Tuning a minibinder against a phage tail assembly chaperone

The starting design is a 70-residue helical minibinder, modelled with its fourth helix lying across a largely hydrophobic face of the target. That target is a phage tail assembly chaperone protein (E, or 41 or 14) from Burkholderiales, possibly a single domain of it. All structures and binding outcomes here are computer predictions, not measurements.

Target: METKPNSANIVRQQTGEVRAFSLAHPVRLKDGTTLEVLHLRRPTGGEMRNIEVTGRKPYDLTLQIIEATCGLTRAEADSIDGGDVTALMEIVLPFLESGTGAKQ

Starting binder: SIREAIRRIKEAYRGLRERGAREVLREVQEIAREQIPDFVLEIDEDEEDITEEEVKLIVFAVIFILILNS

Computed backbone of the complex, before any changes:
Amino acid sequence: METKPNSANIVRQQTGEVRAFSLAHPVRLKDGTTLEVLHLRRPTGGEMRNIEVTGRKPYDLTLQIIEATCGLTRAEADSIDGGDVTALMEIVLPFLESGTGAKQ
Amino acid sequence: SIREAIRRIKEAYRGLRERGAREVLREVQEIAREQIPDFVLEIDEDEEDITEEEVKLIVFAVIFILILNS
């Protein structure tokens, strides 16, 4: 709830930490573009709460987390190669943990 | 607290080789239920075939659920 949107946006972008991840297997999207690099950002608390915790399988939950951190639609996330999902998982988890105050 | 639960889960995961997947996952679920009483994560009887990579995926998912609850 910042009253200075330009300054607040700049600060949030820095504190939101964007991290680039290059897909080993690029994804061709419906609009004809190719998704080659994902940009990880810290999801807001609201975005995290919108992830369905009733997901029954761990892989499905992992994909939902990737959707939130990388700004992907469900269809885009479903198209990511399994090896890239595993690699993303290893990067995303520590990234989110640092946001919860795990730094020491 | 959520941070303490995450730390305990990681410590349980470090004991994977000594305790086996079944015991580690049971402890991870127990820790998660302390924080989220209705915690449910689908783990099949295939636990005999659960690889270290699959355990990592499950632990990853549990930690994410805990973060979502914080």

The binder's L57, F60, A61 and F64 cover a target patch that includes P58, L61, T62, I65, M89 and L93. At its edges, binder K10 and K56 form salt bridges with target E97 and E90, while binder L41 and E42 lie along the target's R56 to P58. Each candidate adds mutations to the best binder so far, called the template, and is compared with it.

1. What does L16V+F39Y+L57V+F64L do to the starting design? Prediction: it is expected to enhance affinity. On helix 4, the shorter V57 gives up target T62 and M89 for P58 while keeping Y59. L64 holds on to target I65 and trades L96 for L93. Positions 16 and 39 make no lasting contact. Smaller hydrophobic side chains may seat the helix better, though no single mutation can be credited. This becomes the template.

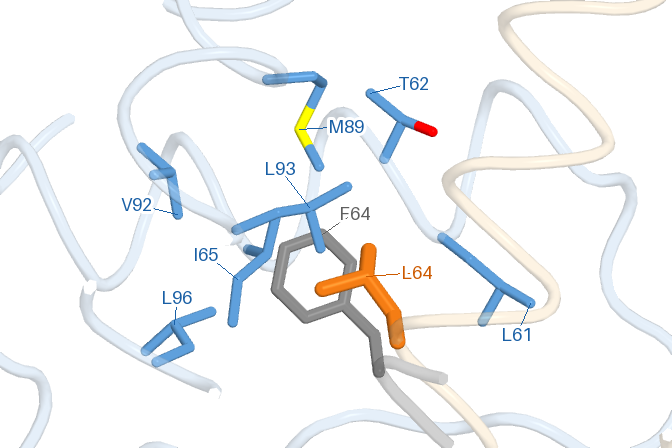
F64L near target I65, L93 and L96, with the old side chain in gray, the new one in orange and target residues in blue. In every panel, a dashed line is a polar contact in that particular model; the text goes by what most predictions agree on, which may be fewer bonds.

2. How does I6R+F60W+L68F fare? Prediction: binding is essentially unchanged. R6 forms a salt bridge with target E97, which I6 only grazed. W60 reaches target T62 and T86 but leaves E90, and F68 adds target I65 to M48 and I51. Binder K56 also stops packing against E90. The extra bulk fits without an evident net benefit, so the template stays.

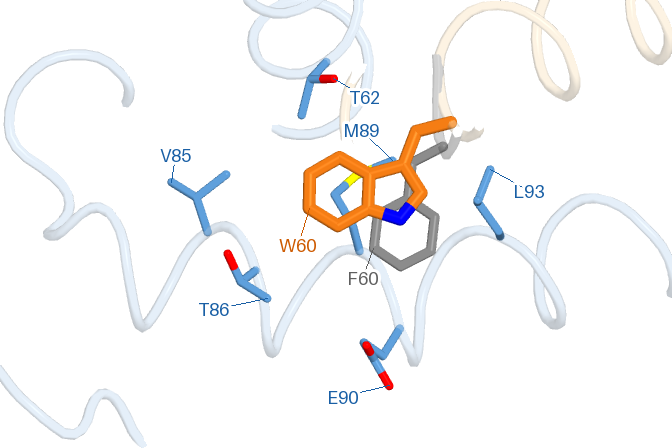
F60W beside target T62, T86, M89 and L93.

3. What happens with V57F+A61W+I67Q? Prediction: affinity is expected to fall sharply, and the model finds no reliable binding arrangement. In the template, V57 and A61 both rest on target P58, and I67 on target L96. Tryptophan may be too large for the space alanine occupies, and glutamine makes a greasy contact polar, but these effects cannot be separated. The candidate is dropped.

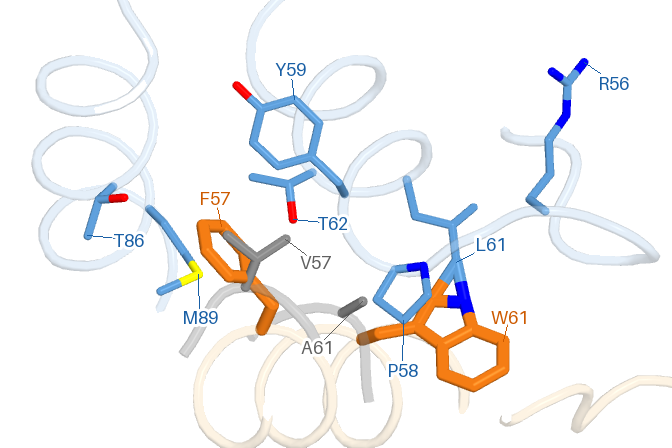
V57F and A61W around target P58, Y59 and L61.

4. And L41V+I43L, on helix 3? Prediction: the pair is predicted to weaken binding. L41 touches target P58 and L61, whereas the shorter V41 reaches only P58. Position 43 just brushes P58 with either side chain, and binder E42 loses its packing against target K57. Looser packing along this edge is a plausible cause. The template is unchanged.

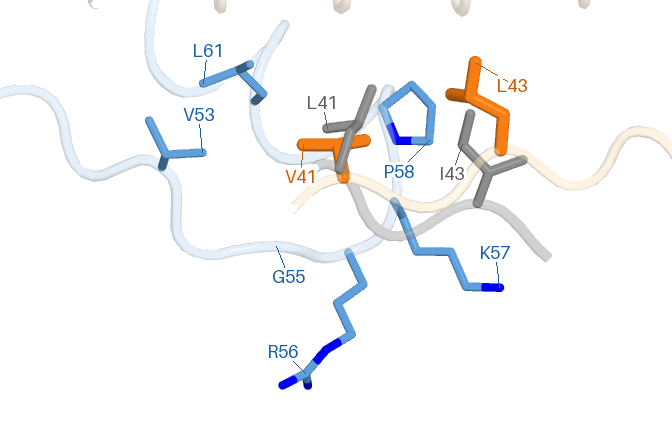
L41V and I43L near target K57, P58 and L61.

5. Where does L41E+V57F+V59I+L64F lead? Prediction: the effect is negative, and the binder's placement becomes uncertain. E41 puts a charge where leucine met target P58 and L61. F57 and F64 enlarge side chains already in contact with the target, while position 59 had no regular partner. With no dependable structure, the cause stays open, and none of these mutations is kept.

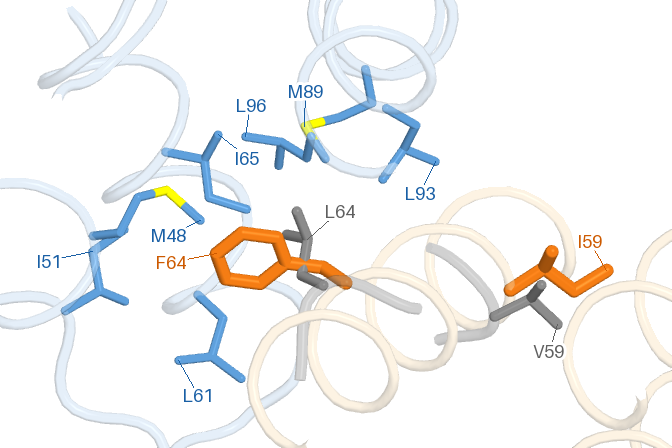
L64F and V59I, shown with target I65, L93 and L96.

6. What about Y13W+G15S, on helix 1? Prediction: this is expected to strengthen binding. Y13 made no stable contact, but W13 lies against target M89, E90 and L93, probably helped by its broader ring. S15 stays clear of the target. The binder shifts, and its Y39 gains hydrogen bonds to the target backbone at V53 and G55, while binder L41, E42 and K56 give up some packing. Both mutations carry forward.

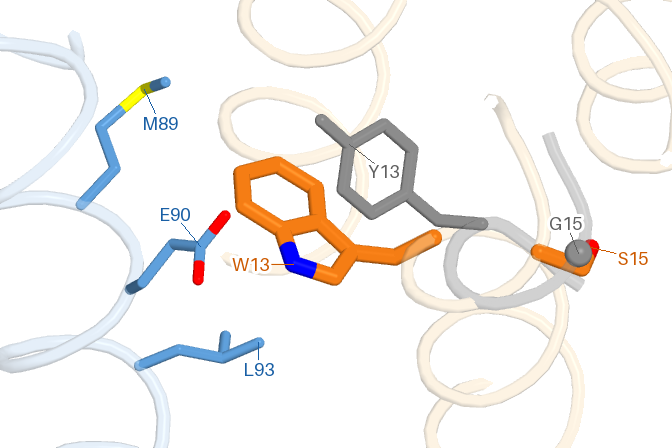
Y13W and G15S with target M89, E90 and L93, the old binder overlaid on the new pose.

7. What comes of E47D+F60D? Prediction: the effect on affinity is positive. Loop position 47 has no steady partner either way. D60 keeps target M89 and L93 but loses T62 and I65. As the binder moves, its L64 gains target I65 and its I67 gains E97, while K10 and W13 lose some packing. An acid on a hydrophobic patch would normally be costly, and the contacts do not really explain the gain. This is the new template.

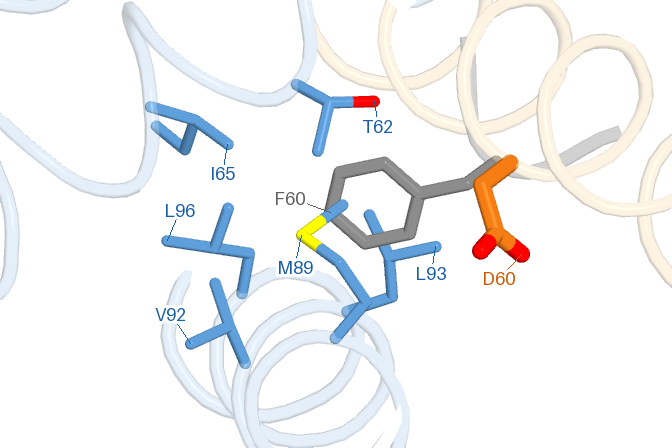
F60D facing target T62, I65, M89 and L93.

8. How does the design respond to I6Y+V40F? Prediction: binding is predicted to strengthen. Y6 still packs against target E97 and adds a hydrogen bond to it, although binder K10 loses its salt bridge there. V40 hardly reached target V53, while F40 lies on T54 and G55 and makes a backbone hydrogen bond with G55. Either aromatic could be helping at the rim, and both are kept.

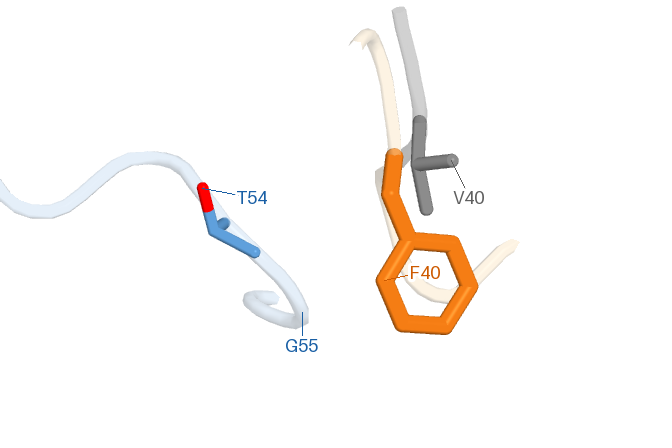
V40F next to target T54 and G55.

9. What is the effect of Y6D+F40A+K56Y+I67L? Prediction: a large loss of affinity is expected, with no trustworthy model of the complex. D6 brings an acid toward target E97, A40 removes the ring that covered T54 and G55, and Y56 cannot form a salt bridge with E90. L67 reshapes the side chain that met target L96. Any of these could contribute, and the template stands.

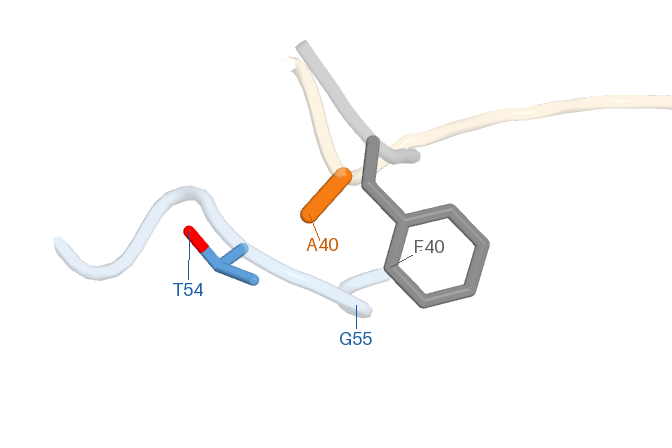
F40A beside target T54 and G55, overlaid on the template's pose.

10. What does D60F+I65V bring? Prediction: it is predicted to weaken binding greatly. F60 adds target T62 to M89 and L93, but the binder's shorter V65 keeps only target V53 and loses L61. The pose changes, so that binder K10 and W13 gain contacts while F40 and E42 pull away from the target's G55 to K57 loop. Those losses may outweigh the restored ring. The candidate is set aside.

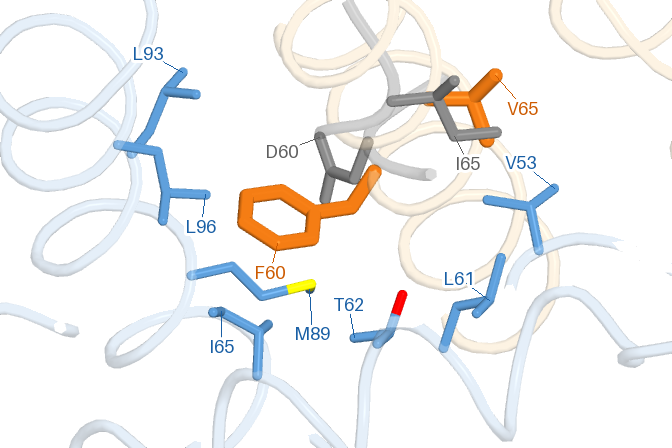
D60F and I65V among target V53, L61, T62, M89 and L93.

11. How about L41K+D46E? Prediction: the effect is strongly negative, and no convincing pose emerges. L41 packs against target V53 and L61 in this template, and lysine puts a charge at that hydrophobic contact. Loop residue D46 had no steady partner. Losing the leucine may be costly in this setting, though the pair does not isolate it. Neither mutation is adopted here.

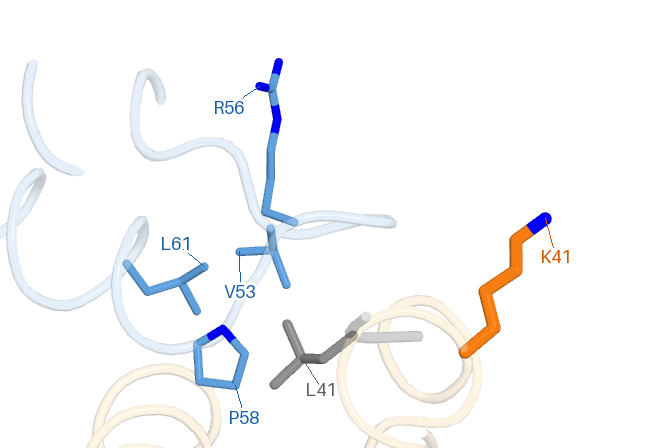
L41K near target V53, P58 and L61, overlaid on the template's pose.

12. What follows from A61M+I63M? Prediction: affinity is expected to drop steeply, and the model cannot place the binder with confidence. A61 sits against target P58 and L61, and I63 against target L93. Methionine preserves the hydrophobic character but is longer, especially compared with alanine, so crowding is a reasonable guess. The template remains.

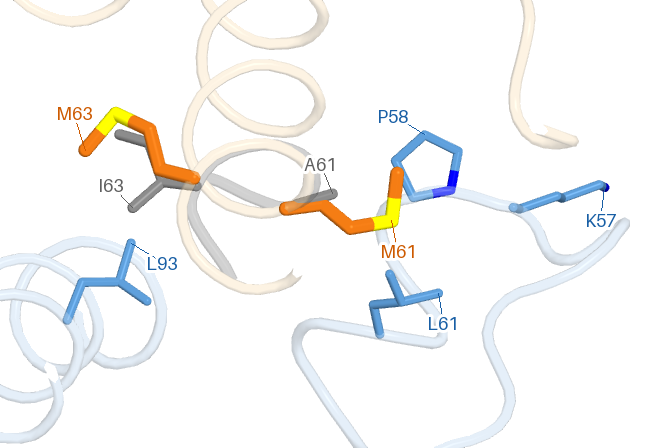
A61M and I63M with target P58, L61 and L93, overlaid on the template's pose.

13. What does E42D+I58E do? Prediction: binding is predicted to be much weaker, with no well-defined complex. E42 makes a backbone hydrogen bond with target R56 and packs along K57, which the shorter aspartate may reach less easily. E58 replaces a hydrophobic side chain on target P58 with an acid that may be costly to bury. Both are discarded.

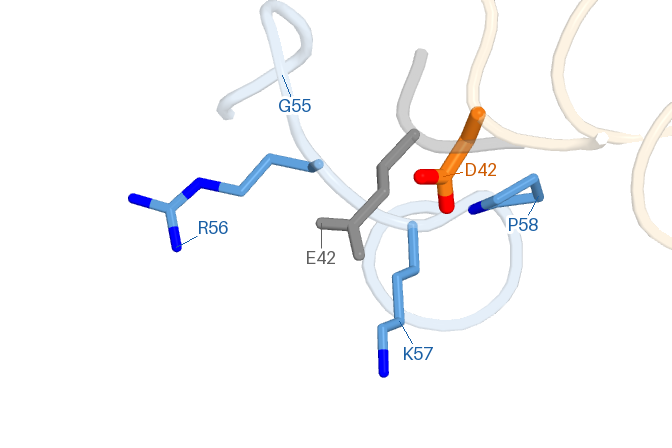
E42D by target R56, K57 and P58, overlaid on the template's pose.

14. And I9A+L41K+D60F? Prediction: the combination is expected to enhance affinity. F60 extends from target M89 and L93 to T62 and I65. K41 leaves the interface, and position 9 stays out of it. The binder shifts, restoring its K10 salt bridge to target E97 and W13 packing on M89 and E90, at some cost to binder F40 and E42. L41K and D60F each appeared in a much poorer candidate, so their value seems to depend on the accompanying mutations. All three enter the template.

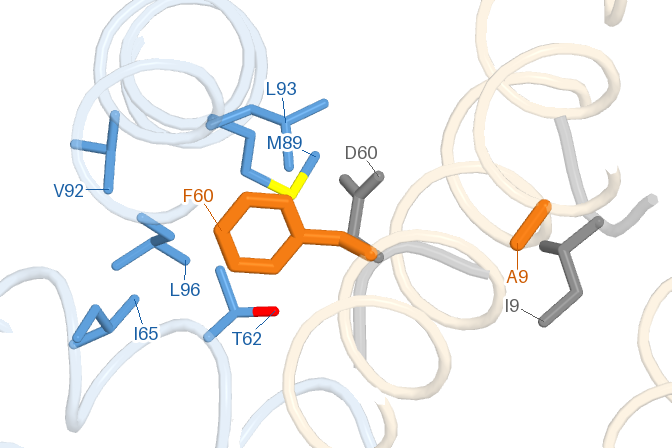
D60F and I9A, shown with target T62, I65, M89 and L93.

15. How does K10Y+E42T+A61M+I65L compare? Prediction: a large negative effect on binding. Y10 exchanges the salt bridge to target E97 for packing on L93. T42 loses the salt bridge to target K57 and only skims R56. M61 keeps alanine's partners, while binder L65 loses target L61 and binder I43 leaves P58. The missing charge pairs and looser packing may both matter. The template holds.

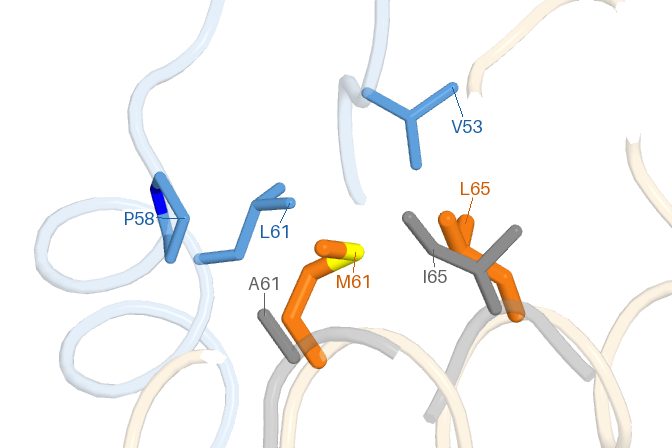
A61M and I65L against target V53, P58 and L61.

16. What about K10Y+I63L? Prediction: this pair is expected to reduce affinity sharply. Y10 again swaps the E97 salt bridge for contact with target L93, which position 63 touches before and after. The binder moves, its W13 losing target M89 and its Y39 losing target R56 and L61, though its L64 and I67 gain contacts. K10Y is a suspect, but it is never tested alone. Neither mutation is retained.

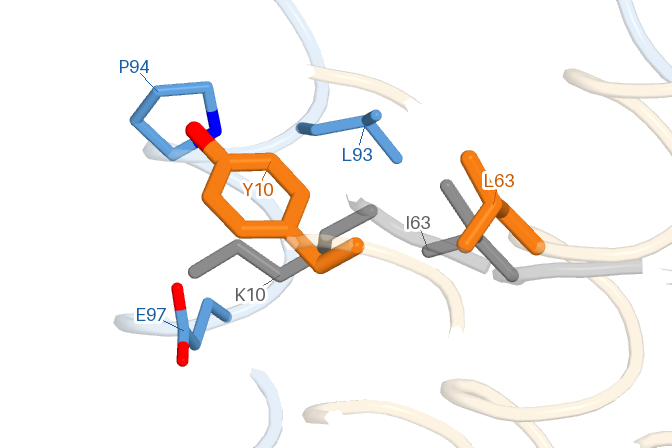
K10Y and I63L near target L93, P94 and E97.

17. What happens with W13Y+V57F? Prediction: affinity stays about the same. Y13 matches tryptophan's contacts with target M89, E90 and L93, including the hydrogen bond to E90. F57 leaves target P58 and spreads onto T62, V85 and T86, while binder A61 loses target L61. Both rings appear to be tolerated in this pose, and the template is kept.

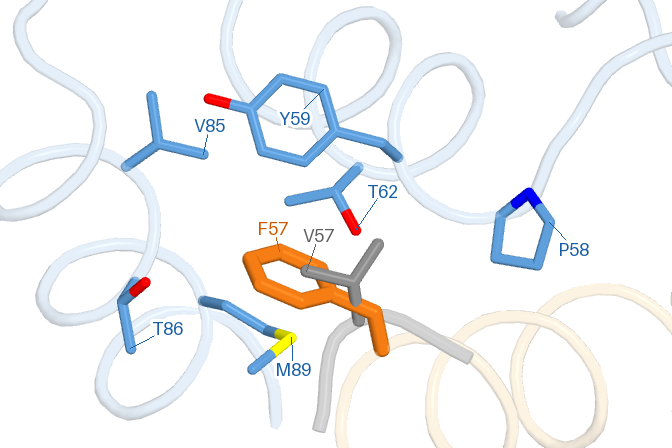
V57F among target P58, Y59, T62, V85, T86 and M89.

The best design is candidate 14, which is predicted to bind far more strongly than the start and has a confidently modelled interface. It carries I6Y+I9A+Y13W+G15S+L16V+F39Y+V40F+L41K+E47D+L57V+F64L, with position 60 back at its original phenylalanine.

Final binder: SIREAYRRAKEAWRSVRERGAREVLREVQEIAREQIPDYFKEIDEDDEDITEEEVKVIVFAVILILILNS

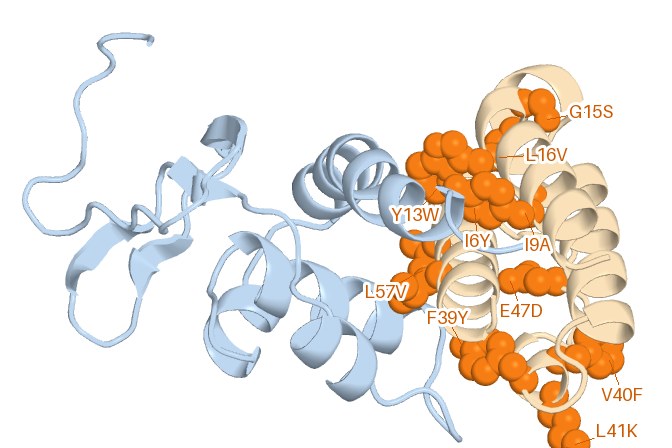
The final complex, with the target in pale blue, the binder in pale orange and side chains that differ from the start as orange spheres.

The predictions favor a closely fitted, hydrophobic helix 4. Binder V57, I58 and A61 surround target P58, binder F60 covers target T62, I65, M89 and L93, and binder I63 also meets L93. Further along, binder L64, I65, I67 and L68 reach target M48, I51, V53, L61 and L96. Position 57 can take valine or phenylalanine, and position 60 tolerates even aspartate in one setting.

Around that core, the models favor tryptophan or tyrosine at binder position 13, where the ring packs on target M89 and L93 and donates a hydrogen bond to E90. Binder Y39 lies on target V53 and L61 and hydrogen bonds to the R56 backbone. Complementary charges line the rim, pairing binder K10, K56 and E42 with target E97, E90 and K57, respectively.

The changes to avoid are enlarging binder A61, replacing its I63 or I65, putting an acid at 58, and altering K10, E42 or K56. Every candidate with one of these is predicted to bind much more weakly, although each carried other mutations too. Because the binder shifts as it is mutated, a side chain disfavored in one template may still suit another.